Scientist: The target is the replication protein A 14 kDa subunit from ants (Formicidae).

Target sequence: MSDIRILGKRLAQRIGQEAIVLGRITEKSSDSKSAEITTTDDARINVTFLEPFDNTSGYIEVRGTVKSKSTMSCSSFVCFPPSMTKDFDSNGYNTMVNVRCAVGNQLEGVFYGD

Starting minibinder sequence: NNVKFSKAFHKAFKKHLKELDKIVKKHPDKNGEVSEKGEAKILNAIKNFIKKEDLSKREKAGLVDLVETLFLQ

The predicted pose of the binder on its target:
Amino acid sequence: MSDIRILGKRLAQRIGQEAIVLGRITEKSSDSKSAEITTTDDARINVTFLEPFDNTSGYIEVRGTVKSKSTMSCSSFVCFPPSMTKDFDSNGYNTMVNVRCAVGNQLEGVFYGD
Amino acid sequence: NNVKFSKAFHKAFKKHLKELDKIVKKHPDKNGEVSEKGEAKILNAIKNFIKKEDLSKREKAGLVDLVETLFLQ
């Protein structure tokens, strides 16, 4: 449960499982029910949505089921206004996701346990 | 989150993230994840960073929030 946030390159290991992925919208279908998301680690994935959505660009956090190494079925998402992501450090984000995946609950002990 | 970190701390933290990234890349297991050896090195590096920066309990909590949410807040 604790490590459902993953980088785009790890979708292949999570097929059939729930995941959270962060990226930016790089293309949107004409019916607005799917989009190409370029993840923070530069994987291109196609995400299908339950309902049409309004955003055509910007960062999006997608929660859903991994369907293949490059596709997800979204159950919920958060879109970020450009002002929130102006200084976003994708390399720092990727590192901390990898660290959190690797050490999981032990990270909480380091920060909280003293 | 009310904890504010100095510009000097942000610079040190960014350097620390680069060190962690190197450990992640140096220690893959067969699945491309971090090996047990890499996990131990990551934990030690974080403990050393917290000690070096002399972080209070409140600052440690603020750093966790910074890591998890502040890049996109």

Colleague: All the structures and binding outcomes we discuss are computed predictions, not measurements.

Scientist: Should I prioritize V67F/L70G when choosing which binders to make?

Colleague: Yes, predicted binding rises sharply, and this becomes the template, the design we build on. In the binder's third helix, V67 reaches only target M96, whereas F67 spans M96, V99 and L107. In the following loop, L70 has no stable contact, and G70 grazes target Y93 and M96. Binder F13 also gains M96, and the backbone of binder E68 hydrogen-bonds to target R5. The ring probably fills a hydrophobic patch while glycine lets the loop settle, but their contributions can't be separated.

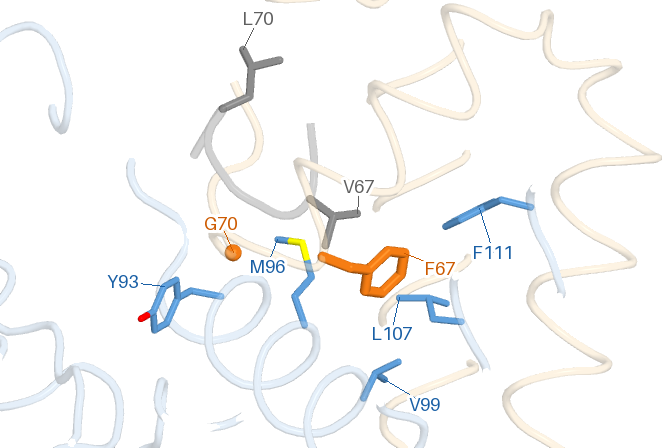
V67F/L70G with target Y93, M96, V99, L107 and F111; old side chains are gray, new ones orange and target residues blue. These views use one predicted model apiece and draw its polar contacts as dashes; the text counts only contacts that most of the models share.

Scientist: Give me a call on V34L: keep, cut, or indifferent?

Colleague: Cut; modelled binding worsens. This binder loop position rests against target A102 with either valine or leucine. The longer side chain finds no new partner, and the contacts don't explain the decline.

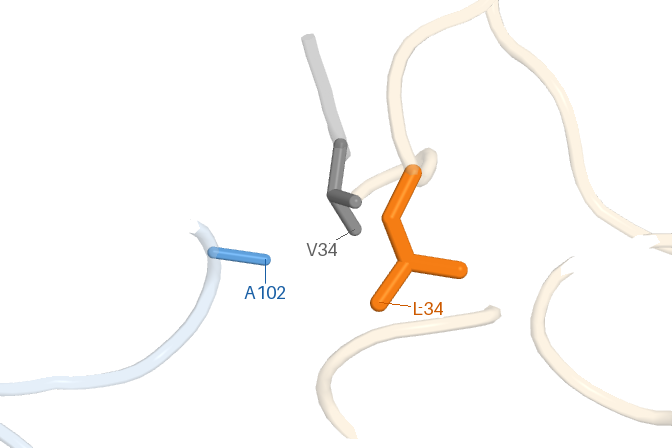
V34L beside target A102.

Scientist: Before I put L43F/K47M/E68W on the order sheet, does it hurt binding?

Colleague: Yes, predicted binding suffers badly. In helix 2, F43 trades target V103 for L107, and M47 leans more firmly on target V110 than lysine does. In helix 3, W68 lies against target M96 and R100 but gives up glutamate's salt bridge to R100 and the backbone hydrogen bond to R5. Binder F67 also loses target V99 and L107, so the added bulk may unseat the existing packing. The template stays.

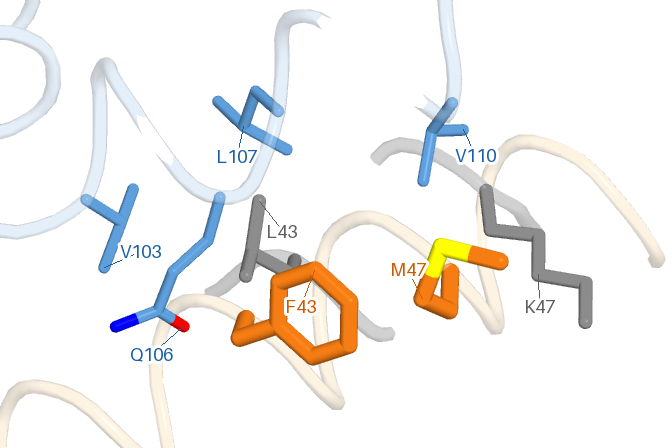
L43F/K47M with target V103, Q106, L107 and V110.

Scientist: Would I42V/L63V/F71L be a stronger or a weaker candidate?

Colleague: Neither; it is predicted to be equivalent, so it isn't carried forward. The shorter V42 in helix 2 still meets target V99 and V103, and V63 in helix 3 still meets F111. Loop residue 71 keeps target F80 while exchanging L22 and F88 for Y93. Smaller hydrophobic side chains seem adequate in this combination.

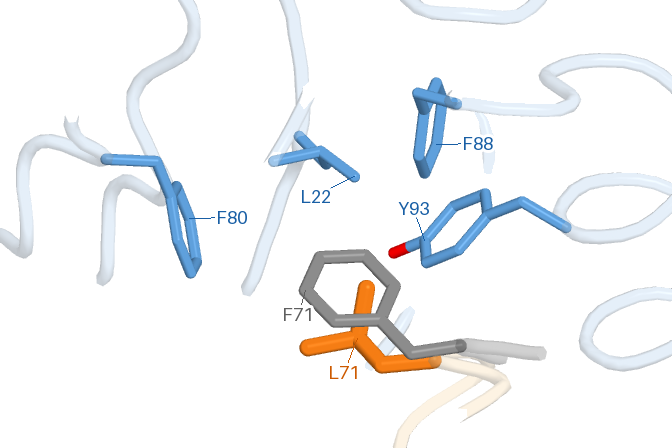
F71L with target L22, F80, F88 and Y93.

Scientist: Does E39Q/D54G/V64H leave binding better or worse than the template?

Colleague: Better, by prediction, and it becomes the template. In helix 3, H64 keeps valine's contacts with target F111 and Y112 and adds hydrogen bonds to E108 and Y112. Q39 in helix 2 behaves like the glutamate, touching target A102 and V103 and hydrogen-bonding to Q106. Loop residue 54 has no lasting contact either way. Histidine, which can both pack and hydrogen-bond, is the likeliest contributor, though this round doesn't isolate it.

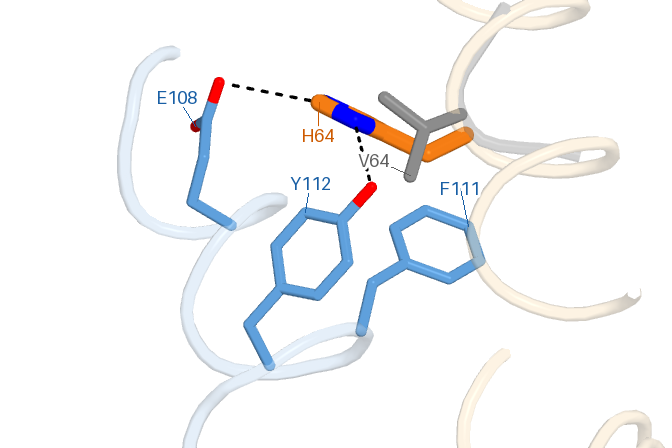
V64H with target E108, F111 and Y112.

Scientist: Is L66A expected to keep, gain or lose binding?

Colleague: It is expected to gain, so A66 joins the template. Both leucine and alanine at this helix 3 position only brush target M96. The changes lie nearby: binder F71 gains target Y93, and binder E68 is no longer close to the like charge of target E108. Trimming the side chain may let the helix sit more comfortably.

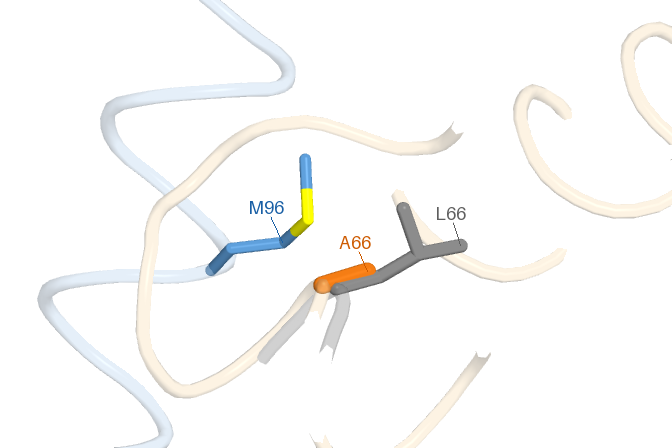
L66A near target M96.

Scientist: Does T69E deserve priority?

Colleague: Not particularly; predicted binding is about unchanged. Threonine in helix 3 skims target R5 and Y93, while glutamate forms a salt bridge with R5. The cost of taking water away from those charges may offset their attraction. The template keeps T69.

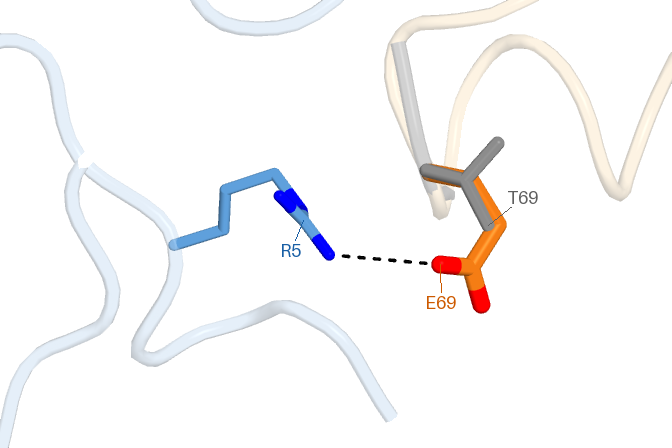
T69E beside target R5.

Scientist: Keep, cut, or indifferent on K14R?

Colleague: Indifferent; computed binding is flat, and K14 stays. Lysine and arginine at this helix 1 position carry the same charge, and both make only glancing contact with target D89.

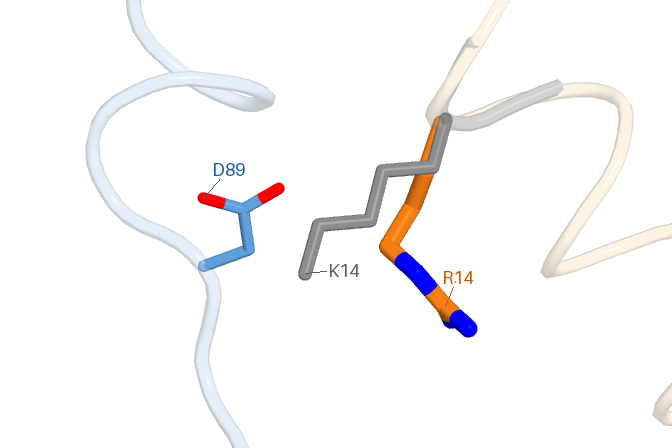
K14R near target D89.

Scientist: Would ordering F71I cost me any binding?

Colleague: No, it is predicted to be essentially neutral. The binder's loop F71 nestles against target L22, F88 and Y93, whereas isoleucine merely grazes M96. Binder E68 also loses a hydrogen bond to target S2. The contacts don't explain why this costs so little, but the ring appears dispensable. The template is unchanged.

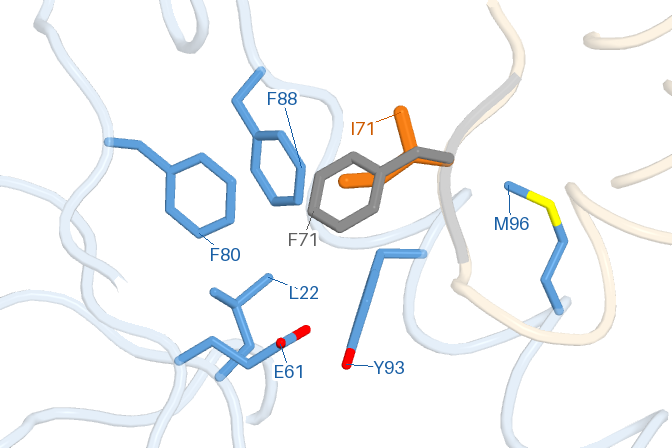
F71I with target L22, F80, F88, Y93 and M96.

Scientist: Is N44Q/G62A a stronger candidate or a weaker one?

Colleague: Neither; the predictions put it level with the template, which stays. Binder positions 44 in helix 2 and 62 in helix 3 make no persistent contact with the target before or after these mild mutations.

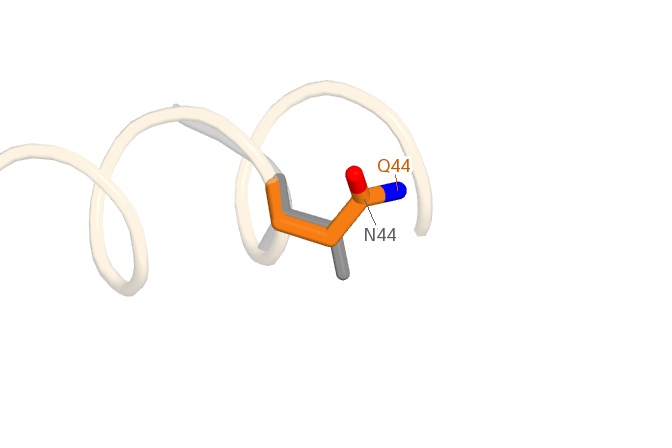
N44Q, with no target residue close enough to draw.

Scientist: Does K47G/F71M bind better or worse than the template?

Colleague: Modelled binding looks about equal, and neither mutation is kept. Position 47 in helix 2 only skims target V110 with or without a side chain, and binder I50 picks up V110. In the loop, M71 meets target F80 in place of L22, F88 and Y93. Again, position 71 seems accommodating.

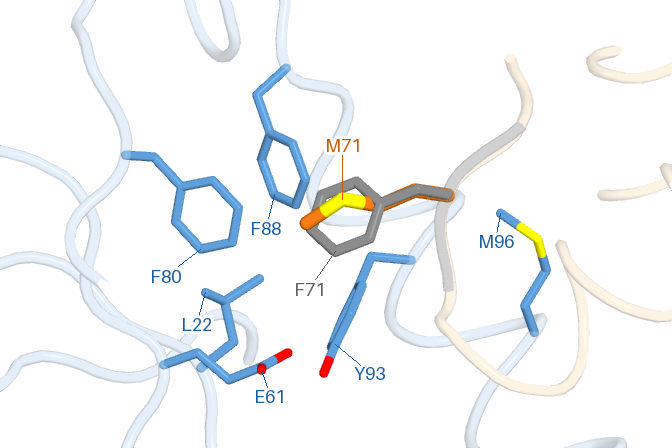
F71M with target L22, F80, F88 and Y93.

Scientist: Should I expect V34I/K60V/G70A to keep, gain or lose binding?

Colleague: The prediction is a loss, so the template stands. Loop residue I34 retains target A102, while V60 in helix 3 and A70 in the loop firm up light contacts with target F111 and Y93, respectively. However, binder F67 loses target L107, and binder E68 loses its packing against S2 and its backbone bond to R5. Replacing glycine may shift the end of helix 3, although the other mutations could share the blame.

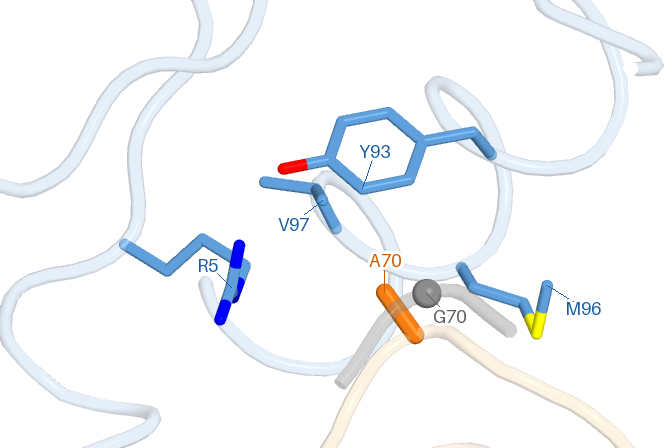
G70A with target R5, Y93, M96 and V97.

Scientist: Should Q39H/I42T/K60F be high on my list to make?

Colleague: No, deprioritize it; predicted binding falls steeply. In helix 2, H39 loses glutamine's hydrogen bond to target Q106 and scarcely reaches A102 and V103. T42 still meets target V99 and V103, but brings a hydroxyl to that greasy surface. Binder L43 and I46 lose target L107 and F111, respectively, even as F60 in helix 3 settles against F111. A loosened helix 2 is a plausible cause, but no single mutation can be blamed.

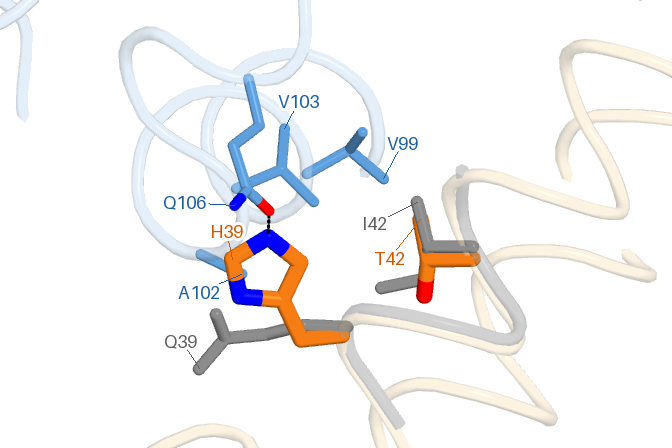
Q39H/I42T with target V99, A102, V103 and Q106.

Scientist: What's your call on V34F?

Colleague: Indifferent; predicted binding is flat, so V34 stays. The ring extends the loop's contact from target A102 to C101, and the salt bridge with target R10 passes from binder E33 to D29. Binder Q39 moves its hydrogen bond from target Q106 to the A102 backbone. These trades may cancel. Since phenylalanine is tolerated, size alone can't explain leucine's poorer result.

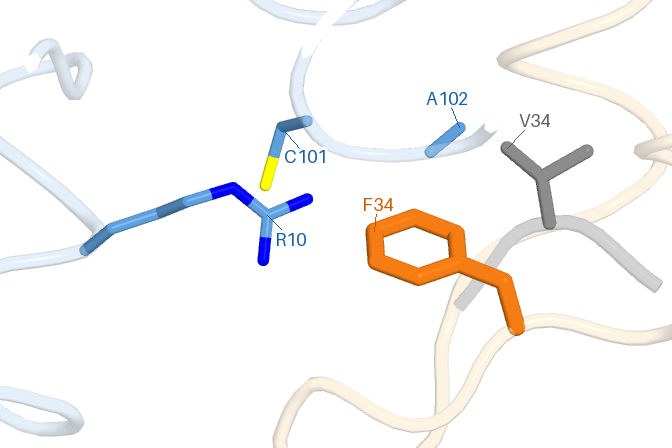
V34F with target R10, C101 and A102.

Scientist: Before I order V24L/V34I/F71Y, does it harm binding?

Colleague: No, it is computed to be about neutral, and the template stays. In helix 1, L24 swaps a faint contact with target V99 for packing against N98. In the loops, I34 keeps target A102, and Y71 retains the ring's contacts while adding a hydrogen bond to target E61. Against that, binder Q39 loses A102 and binder E68 loses its backbone bond to R5, perhaps offsetting the gains.

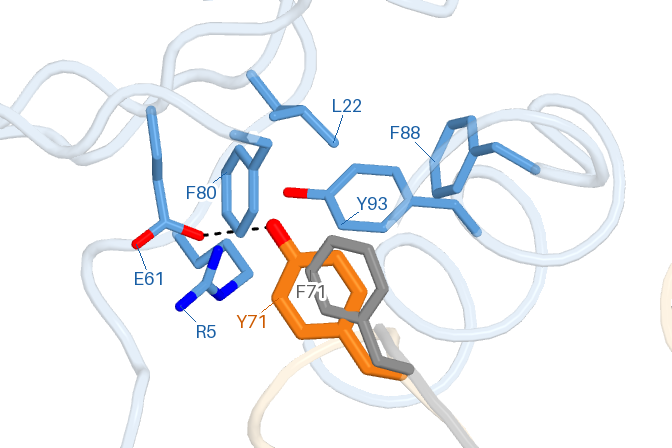
F71Y with target R5, L22, E61, F88 and Y93.

Scientist: Would H64I/G70F make a stronger or a weaker binder?

Colleague: Much weaker, the predictions say, so it is dropped. I64 in helix 3 still touches target F111 and Y112 but cannot make histidine's hydrogen bond to Y112. Loop residue F70 spreads across target R5, Y93, M96, V97 and R100, far beyond glycine's reach. Yet binder F67 loses target F111, L43 loses L107, and Q39 loses its bond to Q106. The new ring may prop the helices away from the target, though its effect is entangled with the loss of histidine.

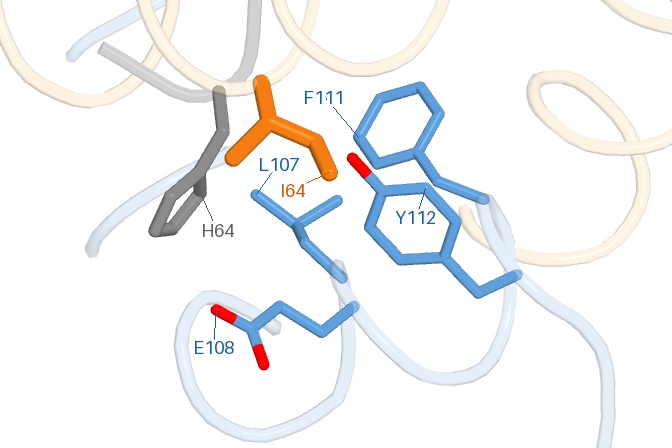
H64I with target L107, E108, F111 and Y112.

Scientist: Tell me whether L43V/E68Y is better or worse than the template.

Colleague: Neither; predicted binding is about equal, and nothing carries forward. V43 in helix 2 loses target L107 but holds V103, Q106 and V110. Y68 in helix 3 gives up the salt bridge to target R100 and the hydrogen bond to S2, yet still lies against both. It keeps the backbone bond to R5, and adds L107 and a hydrogen bond to the G104 backbone. The salt bridge therefore seems replaceable.

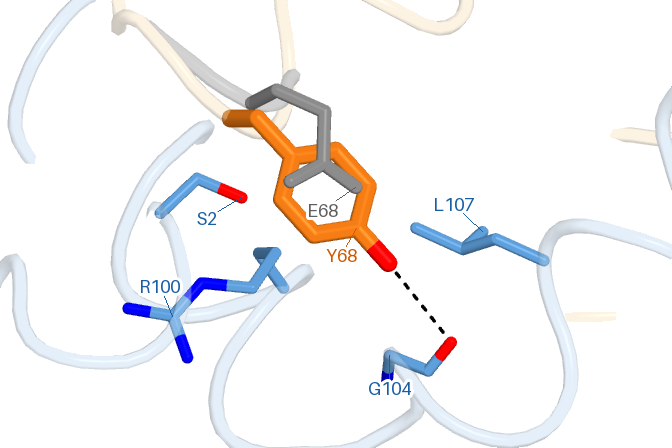
E68Y with target S2, R100, G104 and L107.

Scientist: Is Q39Y/H64M/E68S likely to keep, gain or lose binding?

Colleague: It is expected to lose binding. Y39 in helix 2 preserves glutamine's contacts, including the bond to target Q106. In helix 3, M64 keeps target L107 and F111 and gains E108, but loses Y112. The small S68 retains only the backbone bond to target R5, letting go of S2 and R100. The helix 3 losses are the more likely cause, and the template stands.

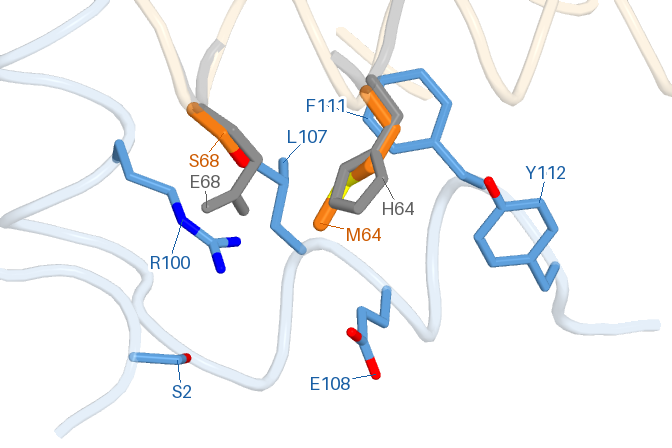
H64M/E68S with target S2, R100, L107, E108, F111 and Y112.

Scientist: Which design comes out best overall?

Colleague: The template from round six, carrying E39Q/D54G/V64H/L66A/V67F/L70G. It is predicted to bind far better than the start, with a confidently modelled interface.

Its sequence: NNVKFSKAFHKAFKKHLKELDKIVKKHPDKNGEVSEKGQAKILNAIKNFIKKEGLSKREKAGLHDAFETGFLQ

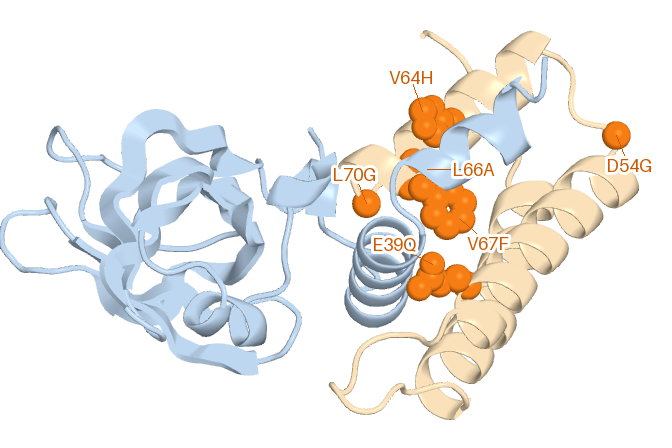
The final complex, with the target pale blue, the binder pale orange and side chains that differ from the start as orange spheres.

Scientist: So what does this target want from a binder?

Colleague: The predictions favor hydrophobic cover along the target's helical surface at M96, V99, V103, L107, V110 and F111. Binder F13, L17, L20, I42, L43, I46, I50 and L63 supply it, together with an aromatic ring at 67. Near that ring they favor small residues: alanine at 66 and, less certainly, glycine at 70.

At the edges, they favor side chains that both pack and hydrogen-bond: histidine at 64 against target F111 and Y112, glutamine or glutamate at 39 near Q106, and glutamate or tyrosine at 68 against R100. Binder position 71 accepts varied hydrophobic or aromatic residues, and valine suffices at 34.

They argue against leucine at 34. From combined mutations only, they also caution against a polar residue at 42, enlarging 70, replacing H64, hydrophobic substitutions at 60, and adding bulk at 43 and 68 together. Above all, they disfavor new contacts that come at the expense of the existing packing around binder F67.